# Designing a minibinder against a cyanobacterial DUF5082 protein

The target is a DUF5082 domain-containing protein from Cyanobacteriota, and the sequence used may be one domain of it. Its site is a long helical surface rich in lysine and arginine, with nonpolar side chains between the charges. A 91-residue minibinder lies against it through its first two helices.

Target sequence: MSKESYKNKMDSIKRDIARKRAEITSWNDKIKDCQAKKKQQREYYSKLIKAARDSSSKASHRSTMNSSLKSIDYSIASYRSNIANIKRGIESLQTALKNTQEAYKKVK

Starting binder: SLSEDELEDKVYAIQMEAEKLADEIMDNLPEEQVPKAQKMIHKFEDRIEESDNLGFALQALKLLKSALDRVGNDDEVDFDEFEKELEELEQ

Predicted structure:
Amino acid sequence: MSKESYKNKMDSIKRDIARKRAEITSWNDKIKDCQAKKKQQREYYSKLIKAARDSSSKASHRSTMNSSLKSIDYSIASYRSNIANIKRGIESLQTALKNTQEAYKKVK
Amino acid sequence: SLSEDELEDKVYAIQMEAEKLADEIMDNLPEEQVPKAQKMIHKFEDRIEESDNLGFALQALKLLKSALDRVGNDDEVDFDEFEKELEELEQ
């Protein structure tokens, strides 16, 4: 295998790593959006509970807030799982890159 | 004595503190531990939300704080144990 062949393989692996890192950034942005939505929901229900006239209305708002926040938590957990999977893929690619770099050094 | 309105306000305050602790726990865990932690946390949040007993809600909150302390010390945390302790509080 020629030095040029090894160099092309290394360049391909580096591009794959870069694409996966961009995917992680995209998922992290979605998590940030979910965290902002949770903050907005907490602020919204704070206003509703403060304005509520009786204990039944307050209890209803507390229940609905709990359900709303849990729904967002499930989305965040899913996005974090996607990131974890991508990170494992990057680790495999980094090992392949290291092995290819070592093979490249052996070709004079 | 605590009116029904005052009880609802105090339980709301406990729910908000539990929500903050929940976020801190999940932010400080490896991703592979999050499903078990989330199950435990949501059970705590549900029991606190459903509570008409301020003493129970406060004890559940204290248990959740101890879970955060365990996570913060990088100890391996048995989240099933905390669920069991919560069930024992209700009895």

Nothing here is measured in a lab: every structure and outcome is a computed prediction. Each candidate is built on the working design, the best so far, and compared with it. Mutations are always in the binder.

## The centre of the site

The binder with E19L/M26N is predicted to underperform the working design by a wide margin. Binder Glu19, on helix 1, forms salt bridges with target Lys38 and Arg42, while binder Met26 only grazes target Arg80. Leucine cannot pair with those charges and asparagine is less hydrophobic than methionine, but the model finds no reliable placement from which to separate their effects.

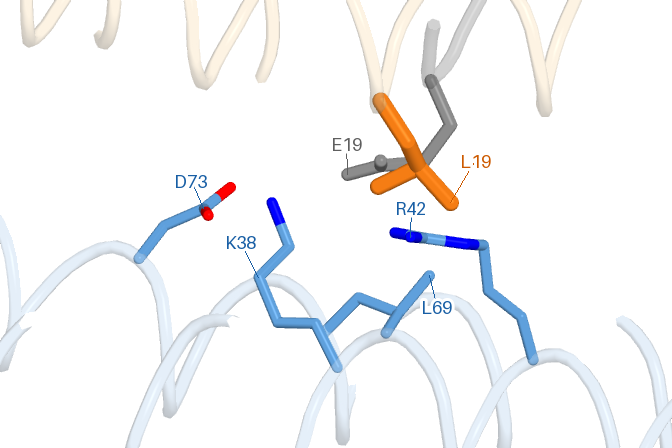
E19L on the earlier design's pose near target Lys38, Arg42, Leu69 and Asp73, with the old side chain gray, the new one orange and target residues blue. The close-ups each come from a single predicted structure, whose polar contacts are dashed; only those that persist from model to model count as bonds in the text.

If E19S/H42N is applied, predicted binding goes down sharply. Besides shortening position 19, this removes binder His42, a helix 2 ring that rests on target Lys70 and Tyr74 and hydrogen-bonds to Asp73. The complex is too uncertain to assign blame.

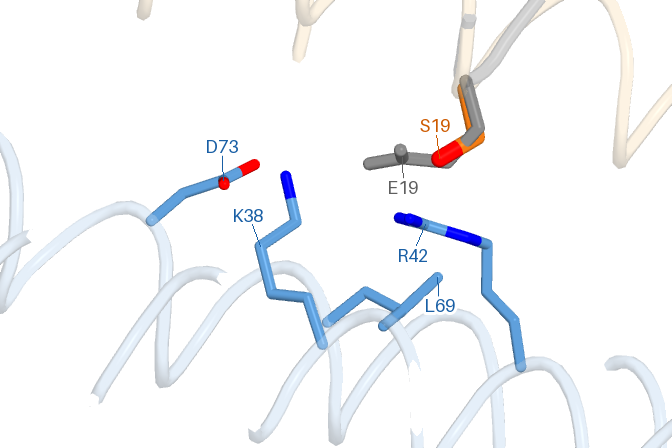
E19S on the earlier design's pose, with target Lys38, Arg42, Leu69 and Asp73.

Versus the working design, Q15D/D27E is expected to bind far worse. On helix 1, binder Gln15 lies against target Arg62 and hydrogen-bonds to its side chain and backbone, whereas Asp15 pairs with target Arg42 instead. Binder Glu27 loses the salt bridge that Asp27 makes to target Arg80, and the start of the helix loses contacts with target Ser55 and Lys58. One new charge pair apparently cannot repay all this.

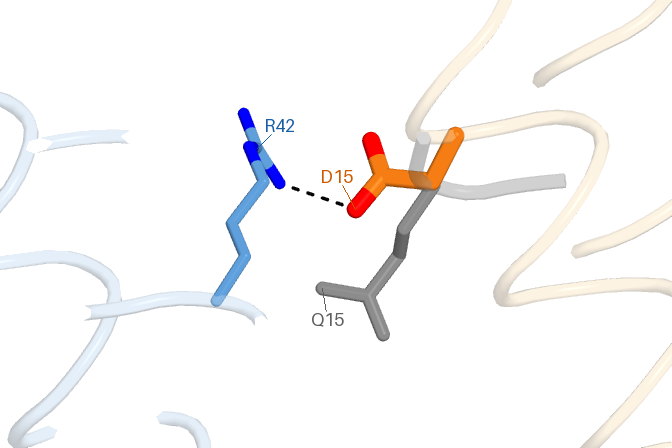
Q15D beside target Arg42, with the old binder laid onto the new pose.

Should the binder carry H42S, its predicted affinity falls steeply, and no dependable complex emerges. This isolates binder His42. Serine is probably too small to cover target Lys70 and Tyr74 while reaching Asp73, and a need for the ring would also fit the earlier asparagine result.

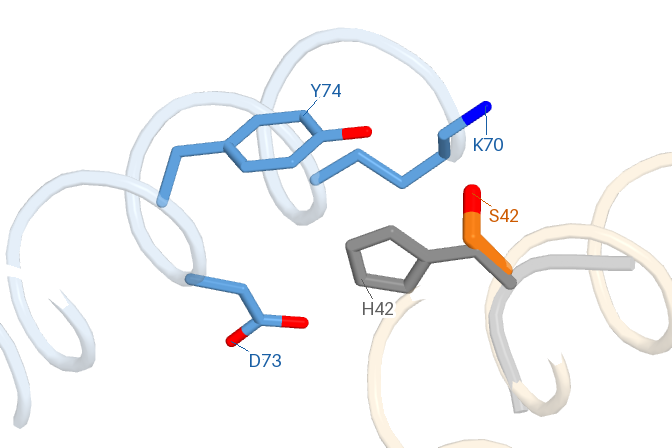
H42S on the earlier design's pose, with target Lys70, Asp73 and Tyr74.

## Along the two binding helices

Following D9E/E45Y, the modelled complex is much less stable. Binder Glu9, on helix 1, keeps the salt bridge to target Lys58 but not Asp9's close packing. On helix 2, Tyr45 removes a like-charge pairing with target Asp73, yet only brushes the surface. Binder Asp5 also loses its bridge to target Lys58, and Gln15 its bond to the target Arg62 backbone.

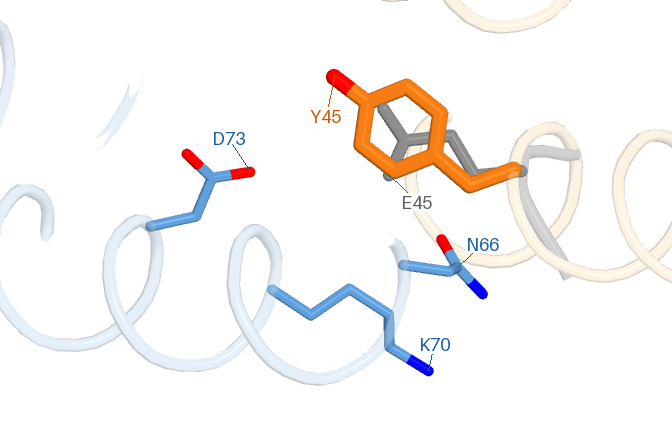
E45Y with target Asn66, Lys70 and Asp73.

The binder with Q15L/D27E is predicted to fall far short of the working design and has no convincing pose. Leucine cannot make binder Gln15's hydrogen bonds to target Arg62. That is a plausible cost, although D27E accompanies both substitutions at position 15 so far.

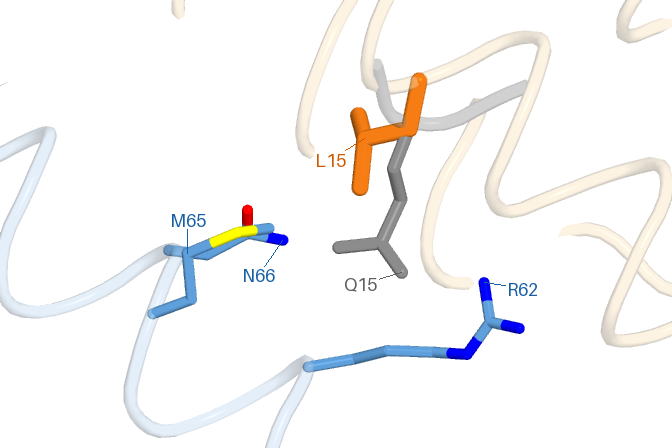
Q15L with target Arg62, Met65 and Asn66.

If Q38H/I48L is applied, computed binding drops heavily. Binder Gln38, on helix 2, bonds to the backbone of target Asp73 and leans on Tyr74, while binder Ile48 hardly reaches target Arg62. A rigid ring may fit poorly at position 38, but there is no trustworthy pose to check.

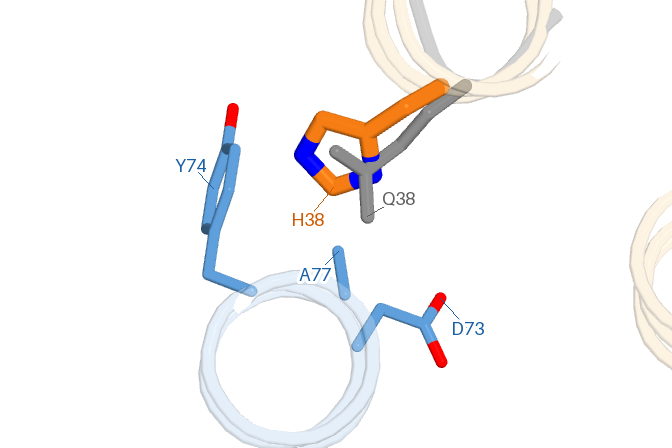
Q38H on the earlier design's pose, with target Asp73, Tyr74 and Ala77.

Against the working design, D9E/I14L is expected to bind far worse, again without a settled pose. The mutations lengthen the acid facing target Lys58 and reshape binder Ile14, a helix 1 residue with no steady target contact. Both are conservative, and the contacts do not explain so large a loss.

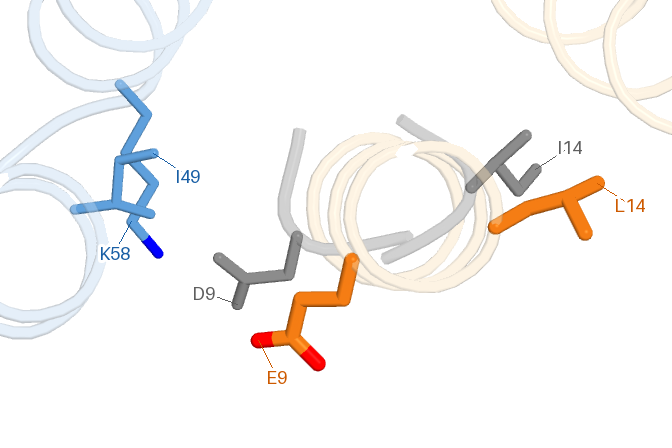
D9E and I14L on the earlier design's pose, with target Ile49 and Lys58.

Should the binder carry V11T/E45V, its predicted affinity plunges and its placement becomes uncertain. Threonine puts a hydroxyl where binder Val11, on helix 1, presses on target Arg62. Valine removes the acid near target Asp73 but is a poor helix former, so either mutation could be responsible.

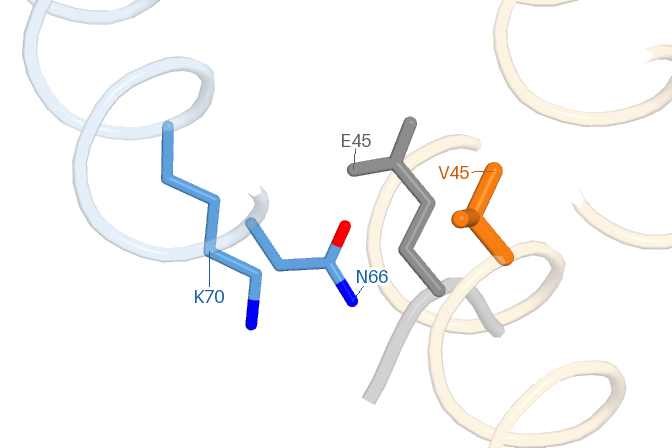
E45V with target Asn66 and Lys70.

## The start of helix 2 and the supporting fold

Following E31D/P35L, the modelled complex is more stable. Binder Glu31 rests on target Arg80 and Ala84, whereas the shorter Asp31 forms salt bridges with Arg80 and Lys87. Binder Pro35 has no steady contact, but Leu35 settles on target Ala77. Binder Val34 and the Leu29 backbone also engage target Arg80, although binder Asp27 loses its bridge there. Better charge pairing and nonpolar cover probably both help, and the two mutations enter the working design together.

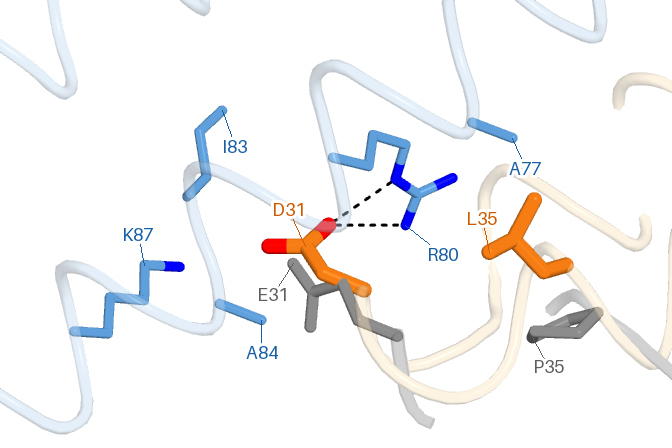
E31D and P35L with target Ala77, Arg80, Ile83, Ala84 and Lys87.

The binder with F82Y is predicted to trail the working design badly. Position 82 lies on binder helix 4 and has no steady target contact with either ring. Even so, the pose shifts, and binder Glu8 and Asp9 lose contacts with target Lys58. The added hydroxyl may disturb the binder's own packing, but the contacts give no direct explanation.

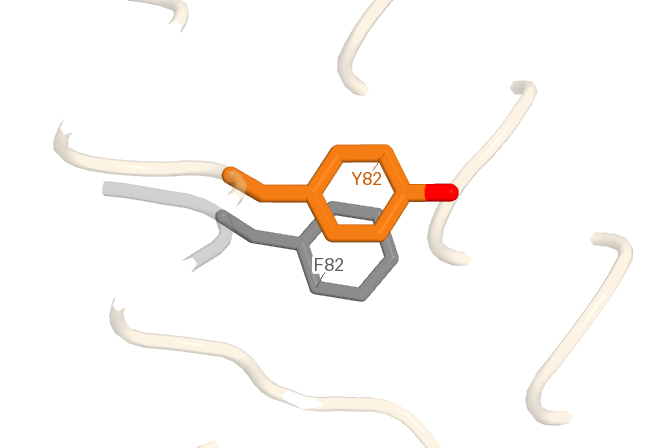
F82Y with the old binder laid onto the new pose and no target residue close enough to draw.

## Around target Arg62 and Arg42

If E4P/Q15M is applied, predicted binding goes down greatly and no credible pose remains. Proline removes the side chain with which binder Glu4, at the start of helix 1, bonds to target Ser55. Methionine cannot replace binder Gln15's hydrogen bonds to target Arg62.

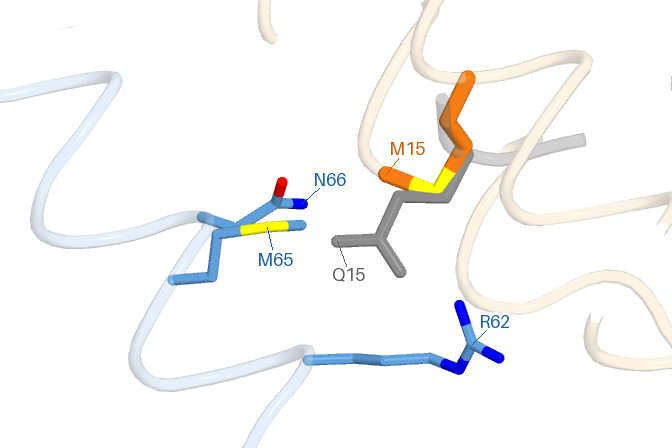
Q15M with target Arg62, Met65 and Asn66.

Versus the working design, E45R/E49L is expected to bind much worse. Binder Arg45 turns the repulsion with target Asp73 into a salt bridge but approaches the positive Lys38. Further along helix 2, binder Leu49 touches target Asn66 but gives up Glu49's contacts with target Arg62 and Ser63. The pose shifts and helix 1 loses contacts with target Lys58 and Ala59, suggesting that a local gain comes at the expense of the overall fit.

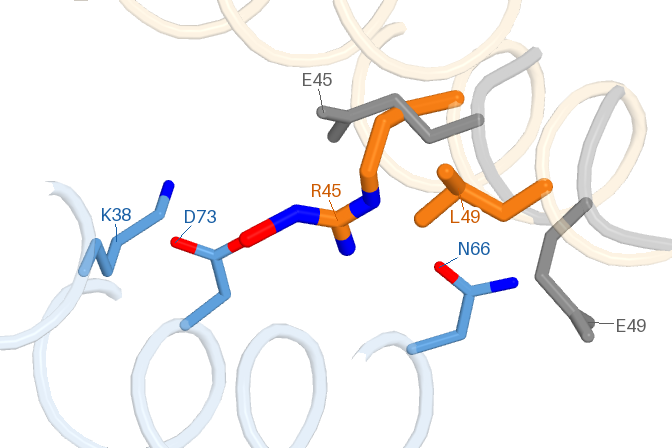
E45R and E49L with target Lys38, Asn66 and Asp73, the old binder laid onto the new pose.

Should the binder carry Q15M/E19H, its predicted affinity falls. Binder Met15 still lies on target Arg62 but makes no hydrogen bonds, and binder Tyr12 loses its packing there. Binder His19 keeps the contact with target Leu69 without the bridges to Lys38 and Arg42. Both positions thus lose polar partners, which a new bridge from binder Glu49 to target Arg62 seems not to offset.

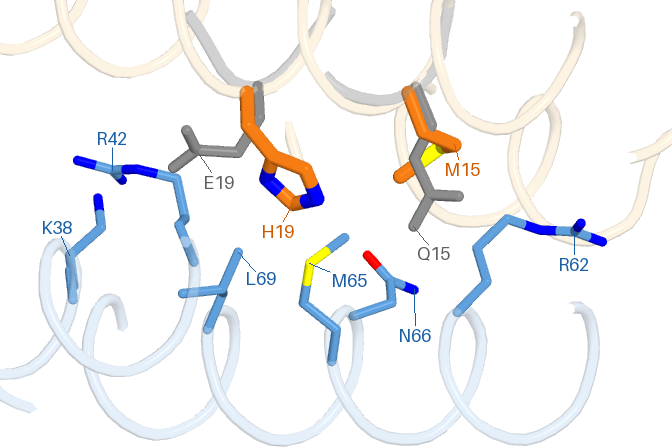
Q15M and E19H with target Lys38, Arg42, Arg62, Met65, Asn66 and Leu69.

Following E19S, the computed complex is more stable. Binder Ser19 trades glutamate's two salt bridges for hydrogen bonds to target Arg42. Binder Tyr12 regains packing on target Ser46 and bonds to its backbone, so the small side chain may let helix 1 sit more snugly. The mutation is kept. It also casts suspicion on H42N in the earlier pairing, though the background has since changed.

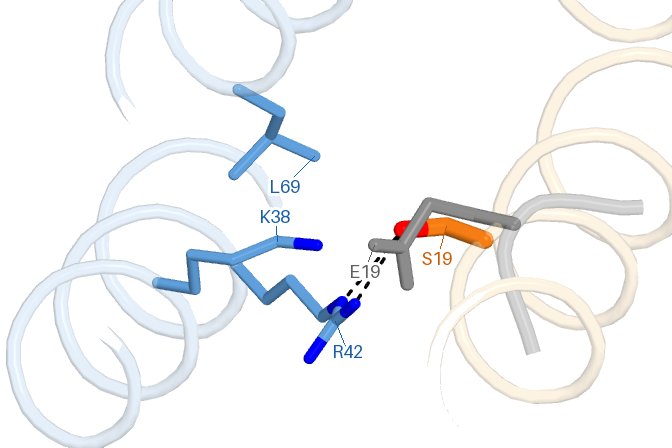
E19S with target Lys38, Arg42 and Leu69.

## The turn between the helices and its flanks

The binder with D23Q/P30G is predicted to do far worse than the working design, with no reliable placement. Glutamine removes the charge that binder Asp23, on helix 1, pairs with target Lys38 and Arg42, which may matter more with Glu19 gone. Glycine could also loosen the binder's loop, where Pro30 skims target Arg80.

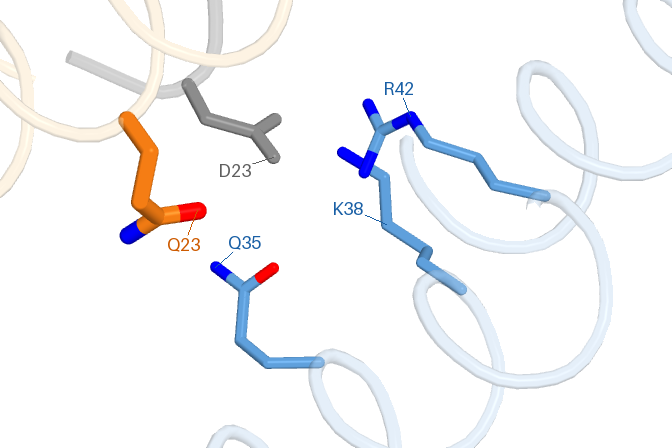
D23Q with target Gln35, Lys38 and Arg42.

If E32P is applied, expected binding goes down steeply and the pose is unresolved. Binder Glu32 only grazes target Ala84, so lost contact explains little. Proline may instead alter the start of helix 2, next to binder Asp31.

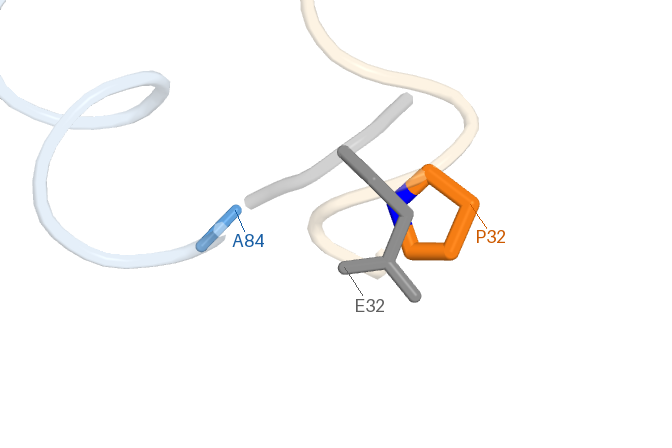
E32P on the earlier design's pose, with target Ala84.

Versus the working design, M16I/Q38V is predicted to bind better. Binder Ile16, on helix 1, retains methionine's packing on target Arg42 and Met65. Binder Val38 gives up a hydrogen bond to the target Asp73 backbone but lies against both Asp73 and Tyr74. Binder Leu35 now reaches target Tyr74 too, and binder Asp46 packs against target Lys70. Compact nonpolar groups seem to suit these spots, and both mutations are carried forward without separate credit.

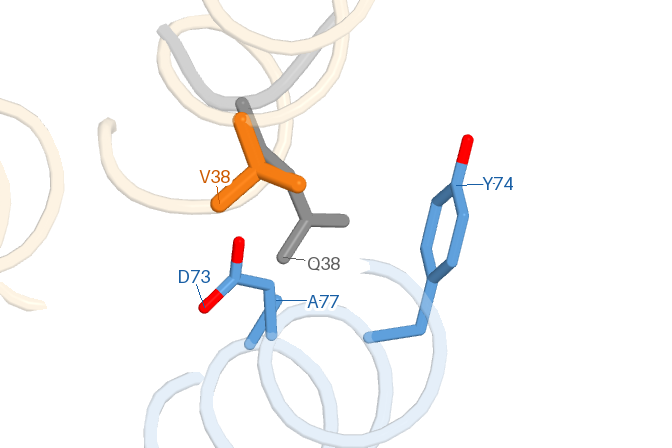
Q38V with target Asp73, Tyr74 and Ala77.

Should the binder carry A22Y, its predicted affinity falls a long way. Binder Ala22, on helix 1, scarcely meets target Lys38, while Tyr22 reaches target Asp73. Binder Glu4 and Gln15 lose hydrogen bonds to target Ser55 and the Arg62 backbone, suggesting that the bulky ring pries the helix from its seat.

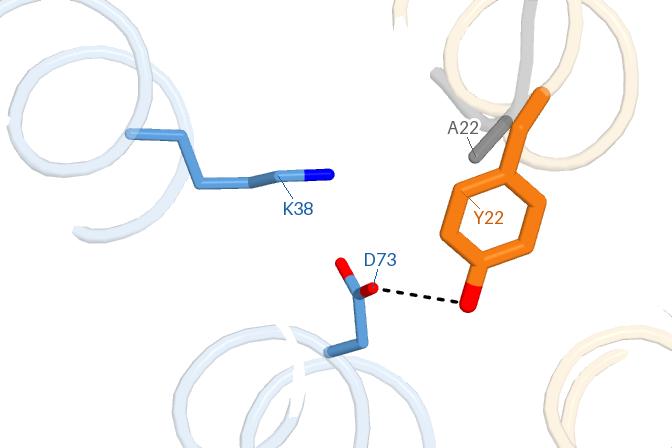
A22Y with target Lys38 and Asp73.

## The whole interface

The best design carries M16I/E19S/E31D/P35L/Q38V. It is predicted to bind far better than the starting binder, with a confidently modelled interface.

Final binder: SLSEDELEDKVYAIQIEASKLADEIMDNLPDEQVLKAVKMIHKFEDRIEESDNLGFALQALKLLKSALDRVGNDDEVDFDEFEKELEELEQ

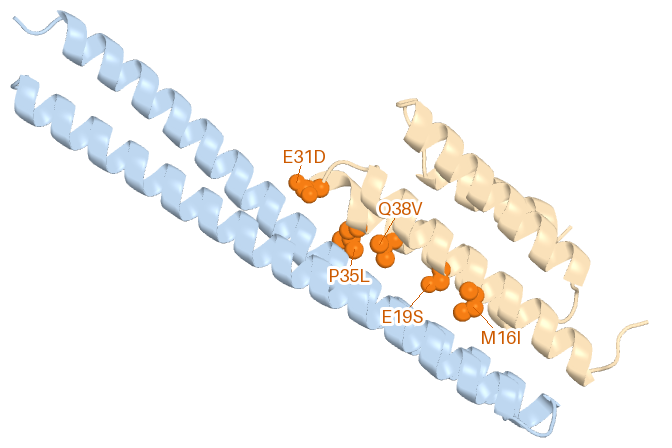
The final complex, with the target pale blue, the binder pale orange and side chains that differ from the start as orange spheres.

The predictions favor acids facing the target's positive charges: binder Asp5 and Asp9 at Lys58, Glu8 at Arg62, Asp23 at Lys38 and Arg42, Asp46 at Lys70, and Asp31 at Arg80 and Lys87. Position 19 is an exception, where a small hydrogen-bonding serine does better than glutamate.

Between the charges, they favor close packing. Binder Tyr12 and Ile16 cover the region around target Met65, while binder Val34, Leu35 and Val38 cover target Tyr74 and Ala77. Binder His42 supplies both a ring and a hydrogen bond at target Asp73. Binder Gln15 also appears worth keeping for its bonds to target Arg62, though it is never changed alone.

The clearest things to avoid, by these predictions, are shrinking binder His42, adding bulk at position 22, placing proline at 32 and adding a hydroxyl at 82. No candidate that removes the repulsion between binder Glu45 and target Asp73 comes out ahead, though each carries a second mutation. The models favor new contacts that leave both helices seated along the site.